Minibinder design against a Pseudomonas LprI family lysozyme inhibitor

Target sequence (possibly one domain of the protein): MRALFLLMALATFGAHAEDEQPAPNNDGPTPCDNVETAQQSFDCSAYNRKTAETELGESFKDLVDRVNSQYSDHPAQRDELMARVNAAQGIWEKLRDADCSVDTFNTDKNSQAYQIALNDCIAQKSDERSETLQSIGME

Starting binder, 80 residues: SEIDSLKNFKFDTEDEMENFLQSRFDVYAPELEMKYLRANALGEGGPGYISEEEFENMLADLQSEFEAIFDHNEAALKAQ

Modelled complex:
Amino acid sequence: MRALFLLMALATFGAHAEDEQPAPNNDGPTPCDNVETAQQSFDCSAYNRKTAETELGESFKDLVDRVNSQYSDHPAQRDELMARVNAAQGIWEKLRDADCSVDTFNTDKNSQAYQIALNDCIAQKSDERSETLQSIGME
Amino acid sequence: SEIDSLKNFKFDTEDEMENFLQSRFDVYAPELEMKYLRANALGEGGPGYISEEEFENMLADLQSEFEAIFDHNEAALKAQ
Repeated sequence: MRALFLLMALATFGAHAEDEQPAPNNDGPTPCDNVETAQQSFDCSAYNRKTAETELGESFKDLVDRVNSQYSDHPAQRDELMARVNAAQGIWEKLRDADCSVDTFNTDKNSQAYQIALNDCIAQKSDERSETLQSIGME
Repeated sequence: SEIDSLKNFKFDTEDEMENFLQSRFDVYAPELEMKYLRANALGEGGPGYISEEEFENMLADLQSEFEAIFDHNEAALKAQ
């Protein structure tokens, strides 16, 4: 029986996070460092998407924490802002999927090229969204 | 489903199949976690709250779904 699919991609969000997480350390090699084959191209695109979506999750969690901290004495304002943040994120996810479906229109959905193009599109959209979320709730 | 459609992919080697399926799982797992984070943004009293135990079960279900797809694609690879 093959090994279980690894959940290591989620360690930064930790269901049992017991200590403050340090900043990610990117000193080691990645699947993107030396791409020469089609399989390495796919592996790199998957790594980029995984990395970008993980960073987006971190940015969203940090935003939630900032809103809770900044409005701790104003629960009605906190709840209203949180509802708007959450709704905006849901709408953005639908926009991301729609835009990436346009980007991949001419690619065979059963092909590795489609998966690469989709991964790259989602990664770019996720990085852009992360930047937006990081600017929200600073005041 | 999009995940179930992964049964339609063809592979030349077991290593290619394993890497592809692991990479797809690594994409879906963070998306599931974002769903959990969004559901919990309004706190325990909010609509659609997902407990930590329920989220862990959702991840385990995703792993099981990918293991079934792996078994299917492994059988197809060995049959070609």

The site was mostly helical. The binder's second helix ran past target F5 and F42, the charged R49, K50 and E53, and a largely hydrophobic patch of L56, F60 and M82 bordered by N86 and E93. Its third helix lay against the target's N-terminal segment. All structures and outcomes here were computed, and no statement about binding has been checked by experiment.

Below, replaced residues belong to the binder and their contact partners to the target.

1. S23A+D26E+V27I altered the second helix, where S23 lay against F42, D26 formed a salt bridge with K50, and V27 touched R49. The variant ranked better than the start and became the running best. A23 and E26 kept the same partners, while I27 reached A46 as well as R49. Fuller packing and the helix preference of alanine and glutamate may have helped, though no replacement was tested alone.

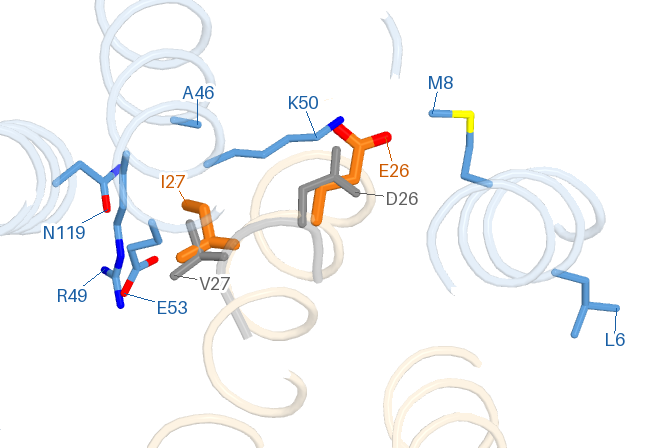
V27I and D26E near target A46, R49 and K50, with old side chains gray, new ones orange and target residues blue. Only one of the repeated predictions is pictured each time, with dashes for its possible hydrogen bonds; a bond that most other predictions lack is treated as absent in the text.

2. F9Y+E52A changed a loop residue and a third-helix residue, neither in steady contact with the target in the running best. The variant scored far below that design and was dropped. It could not be placed reliably on the target, which the earlier contacts did not explain.

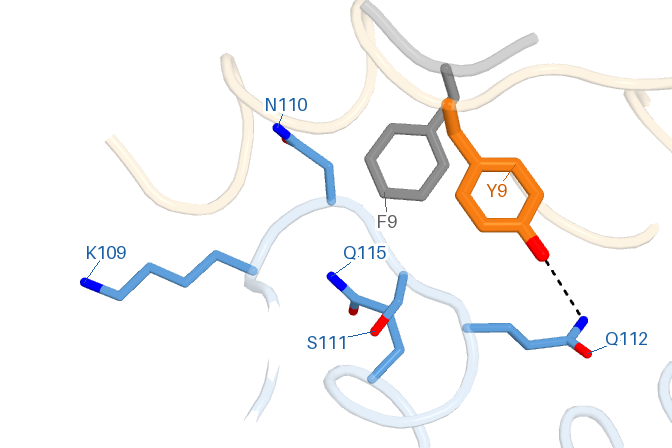
F9Y beside target N110, S111 and Q115.

3. Q63Y replaced a third-helix glutamine that only grazed F5, L6 and L10. The calculation strongly disfavored it, and it was discarded. The binder's position became uncertain, perhaps because a rigid ring fitted poorly against the target's N-terminal helix.

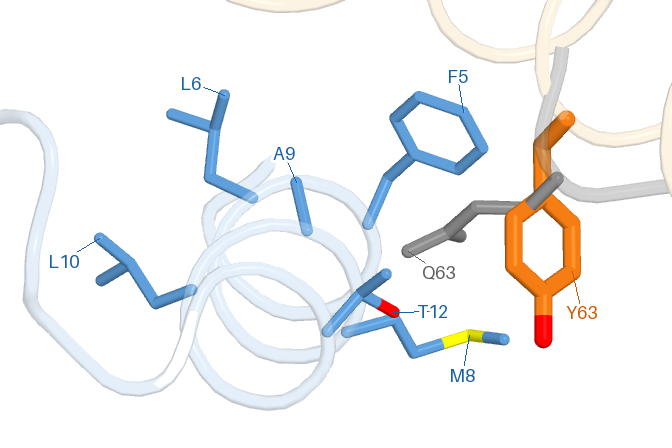
Q63Y with target F5, L6 and L10.

4. E31R+R38Y+E52S included two well-connected residues. E31 paired with R49 and lay against E53, while R38 rested on F60 and Q89, hydrogen-bonded to N86 and formed a salt bridge with E93. E52 had no steady partner. The variant ranked far worse and was rejected. No dependable complex emerged, plausibly because neither salt bridge could form and R31 would face another positive charge.

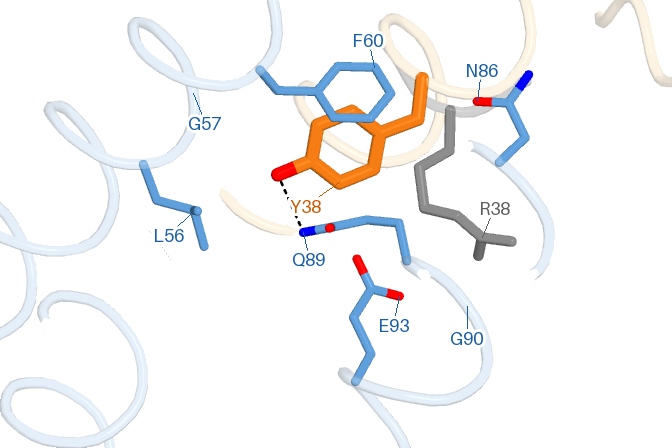
R38Y among target F60, N86, Q89 and E93.

5. E26Q+D71S neutralized the partner of K50 and an aspartate with no regular contact. The variant was expected to reduce affinity and was not kept. Its placement was uncertain. Lost attraction to K50 was a possible cause, although D71S could have contributed.

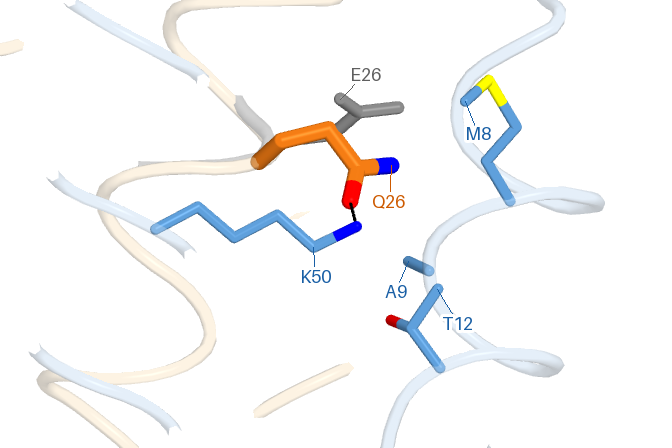
E26Q near target M8 and K50.

6. A29Y+F55E replaced an alanine that had no steady contact and a third-helix phenylalanine that touched F13. The modelled interaction got stronger, making this the running best. Y29 packed against M8 and A11, whereas E55 had no lasting partner. Binder E26 also reached M8, and binder F9 met S111 and Q115. The added ring on the second helix may have outweighed the one removed from the third.

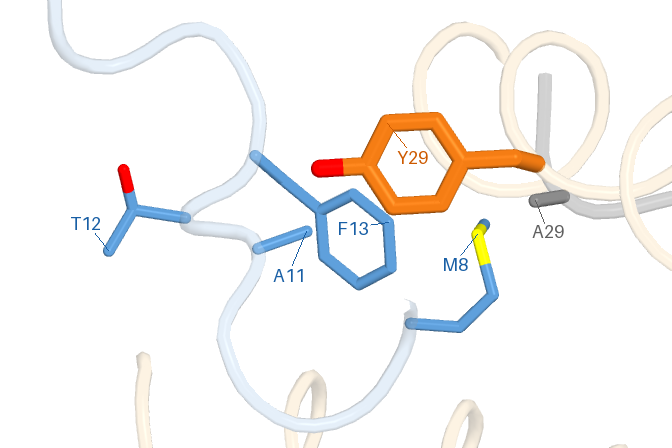
A29Y with target M8, A11 and F13.

7. E18N+F20W+E74F changed the salt-bridge partner of R2, a ring lying on F42 and Q115, and a glutamate without steady contacts. The variant scored below the running best and was set aside. W20 kept both neighbors, but N18 and F74 held none, and binder F25 and F66 lost touch with F5. The missing charge pair or looser packing could have been responsible.

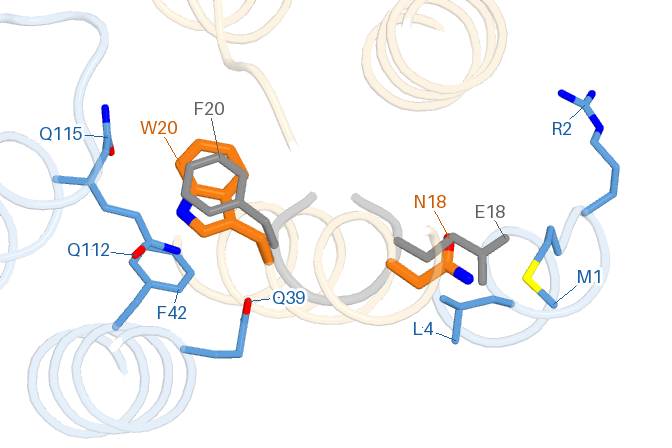
F20W and E18N near target R2, F42 and Q115.

8. L6K+E55D+E67Q involved a first-helix leucine that brushed Q115, the unengaged E55, and E67, which lay on M1 and F5. It was expected to reduce affinity sharply and was dropped. None of the new residues made steady contact, the binder shifted, and its N19 lost a hydrogen bond to D43. Removing a leucine and introducing a helix-weakening aspartate may have unsettled the binder's own fold.

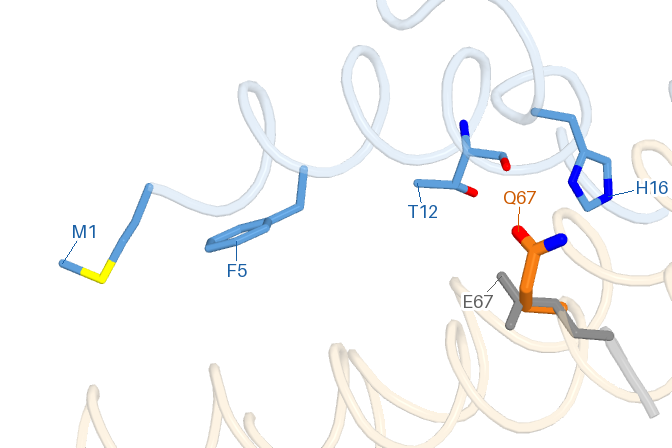
E67Q with target M1 and F5.

9. E26D+E31D shortened the glutamates paired with K50 and R49, which also touched M8 and E53, respectively. The calculation strongly disfavored the pair, so both glutamates stayed. No trustworthy arrangement was found. With charge preserved, reach or helix stability may have mattered, although D26 had reached K50 in the starting design.

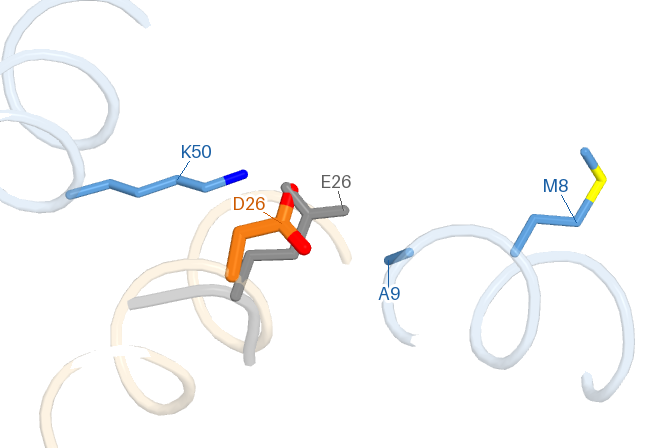
E26D near target M8 and K50.

10. F9Q+E31N replaced a ring that by then rested on N110, S111, Q112 and Q115, along with the partner of R49. The variant ranked far worse and was discarded. The model could not settle on a placement, possibly because aromatic packing and a charge pair were removed together.

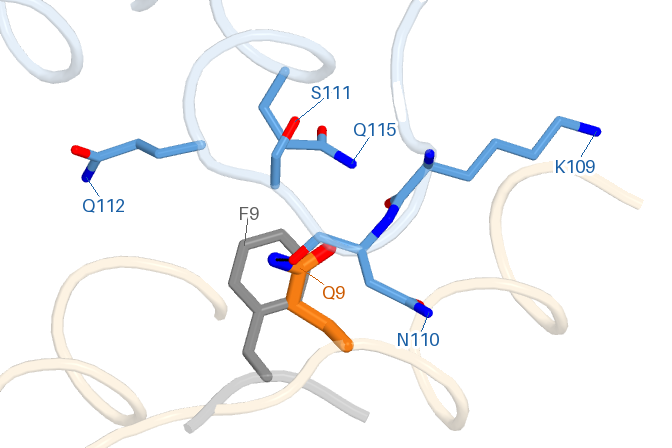
F9Q beside target N110, S111, Q112 and Q115.

11. N19D+R24V+E26D altered three second-helix contacts. N19 hydrogen-bonded to D43, R24 touched F42 and hydrogen-bonded to Q115 near the like-charged R49, and E26 met M8 and K50. The modelled interaction got much weaker, and nothing was retained. The complex was poorly defined. D19 would bring negative charge toward D43 and valine could not bond to Q115, but the causes could not be separated.

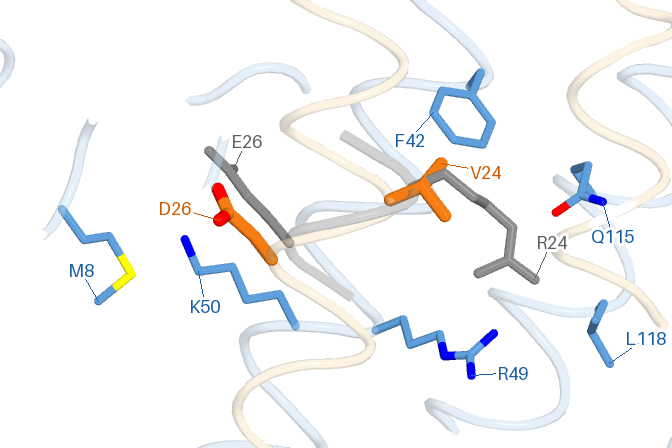
R24V and E26D with target F42, K50 and Q115.

12. E67Y put a ring where glutamate touched M1 and F5. It scored below the running best and was left out. Y67 lay on L7 instead and the binder moved, losing its N19 bond to D43 and its F25 contact with F5. Accommodating the ring apparently cost contacts elsewhere.

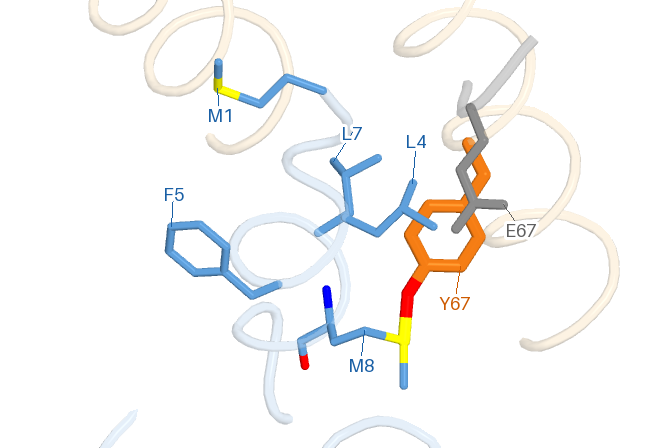
E67Y near target M1, F5 and L7.

13. R24K exchanged the arginine that touched F42, bonded to Q115 and sat close to R49. This replacement was expected to enhance affinity and joined the running best. K24 kept the Q115 bond and remained near R49, but no longer packed on F42. The contacts offered no clear explanation, though the slimmer lysine may have fitted more easily beside the target arginine.

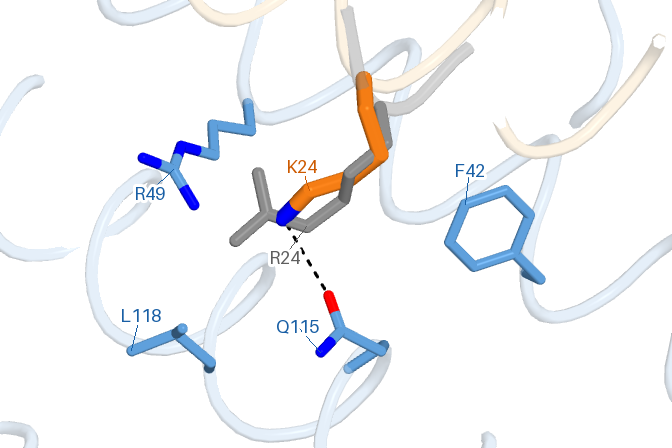
R24K among target F42, R49 and Q115.

14. E14F+Y28A changed two second-helix residues without steady target contacts. The calculation favored the variant, and it became the running best. F14 packed on M1, while A28 stayed unengaged. Binder E18 gained L4 and A41 touched F60, though F9 lost N110. The new hydrophobic contact was a plausible contributor, but its effect was not isolated.

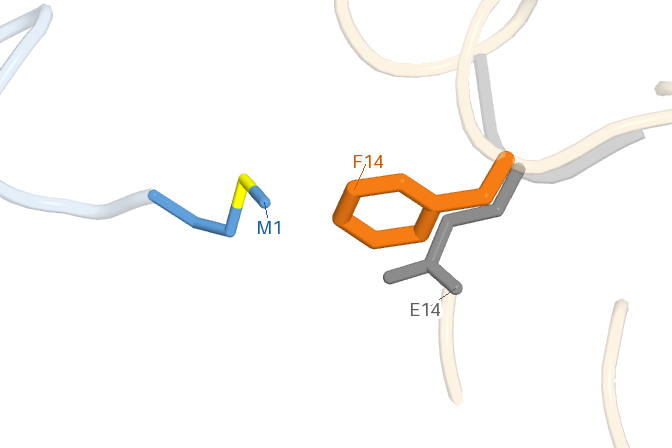
E14F beside target M1.

15. N19D+R38S replaced the hydrogen-bond partner of D43 and the arginine spanning F60, N86, Q89 and E93. The variant ranked worse and was rejected. D19 bonded to Q39 but sat near the like-charged D43. S38 kept bonds to N86 while losing the other partners, and binder E33 lost H16. Both repulsion and the shorter reach of serine probably played a part.

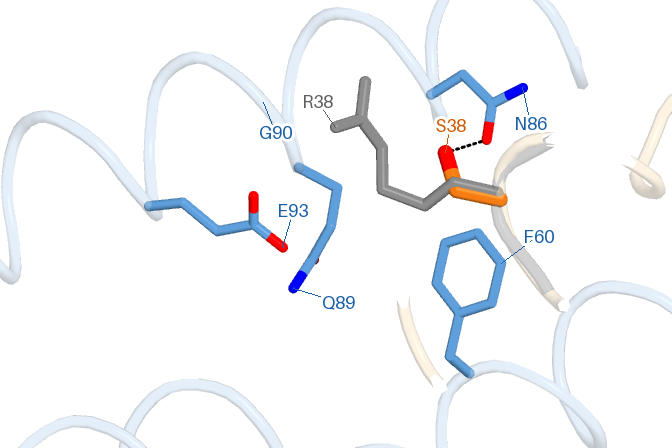
R38S with target F60, N86, Q89 and E93.

16. Y29H+E33D changed two residues that by then both packed against H16 and hydrogen-bonded to it. The variant scored far below the running best and was dropped. Its position on the target was unreliable, perhaps because the shorter side chains could not hold the histidine.

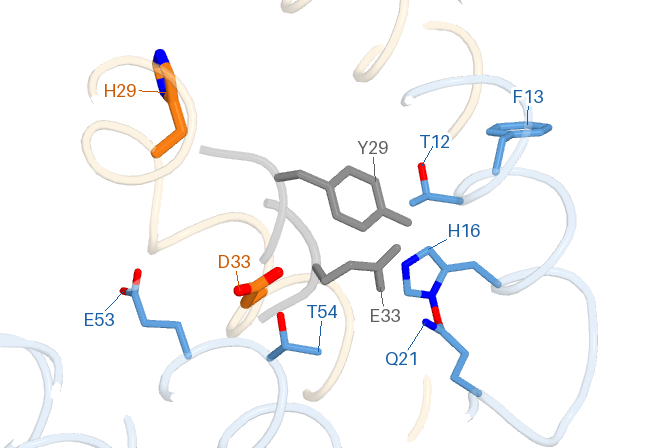
Y29H and E33D near target H16, with the variant overlaid on the earlier design's pose.

17. R38F+F70Y replaced the arginine engaging F60, N86, Q89 and E93, and a third-helix ring lying on M1 and F5. The modelled interaction got much weaker, so neither was kept. F38 retained packing on F60 and Q89 but lost the polar bonds, Y70 only skimmed L6, and the binder shifted. Packing alone seemed a poor substitute for arginine, although the hydroxyl at position 70 may also have hurt.

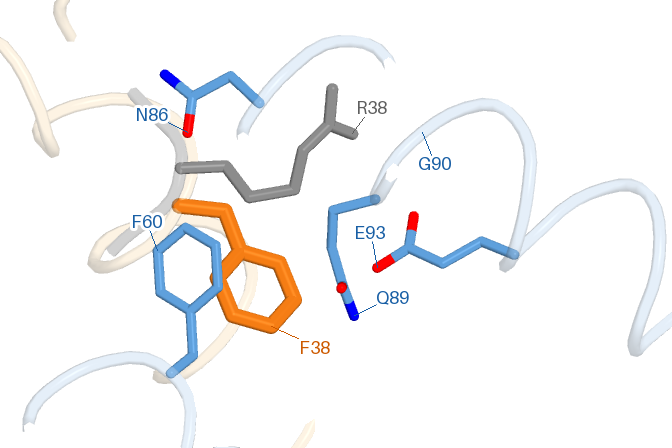
R38F among target F60, N86, Q89 and E93.

The best design overall was variant 14, carrying E14F+S23A+R24K+D26E+V27I+Y28A+A29Y+F55E. It ranked far better than the start, and its predicted interface was confident.

Final sequence: SEIDSLKNFKFDTFDEMENFLQAKFEIAYPELEMKYLRANALGEGGPGYISEEEEENMLADLQSEFEAIFDHNEAALKAQ

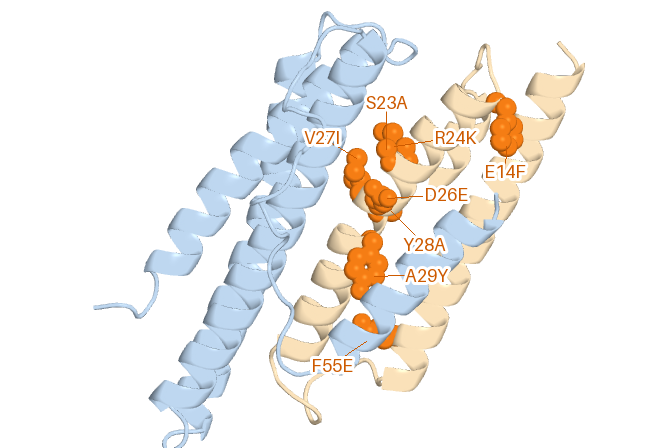
The final complex, with the target pale blue, the binder pale orange and side chains differing from the start shown as orange spheres.

Against this target, the predictions favored a long second helix combining packing with matched charges. Binder F14, F20 and F25 covered target M1, F42 and F5, respectively, while I27 lay on A46 and R49. Binder M34, L37, A41 and L42 covered the patch around F60 and M82, and F66 and F70 added rings against F5. The preferred polar set was glutamate at 26 and 31 for K50 and R49, arginine at 38 for N86 and E93, asparagine at 19 for D43, and Y29 with E33 for H16. Most of these preferences rested on combined replacements or on contacts alone, whereas lysine over arginine at 24 was tested singly.

The predictions argued against tyrosine at 63 or 67, each tested alone. With less certainty about individual causes, they also disfavored shortening or neutralizing the paired glutamates, placing an acid beside target D43, replacing binder F9, and trading binder R38 for a small or aromatic side chain.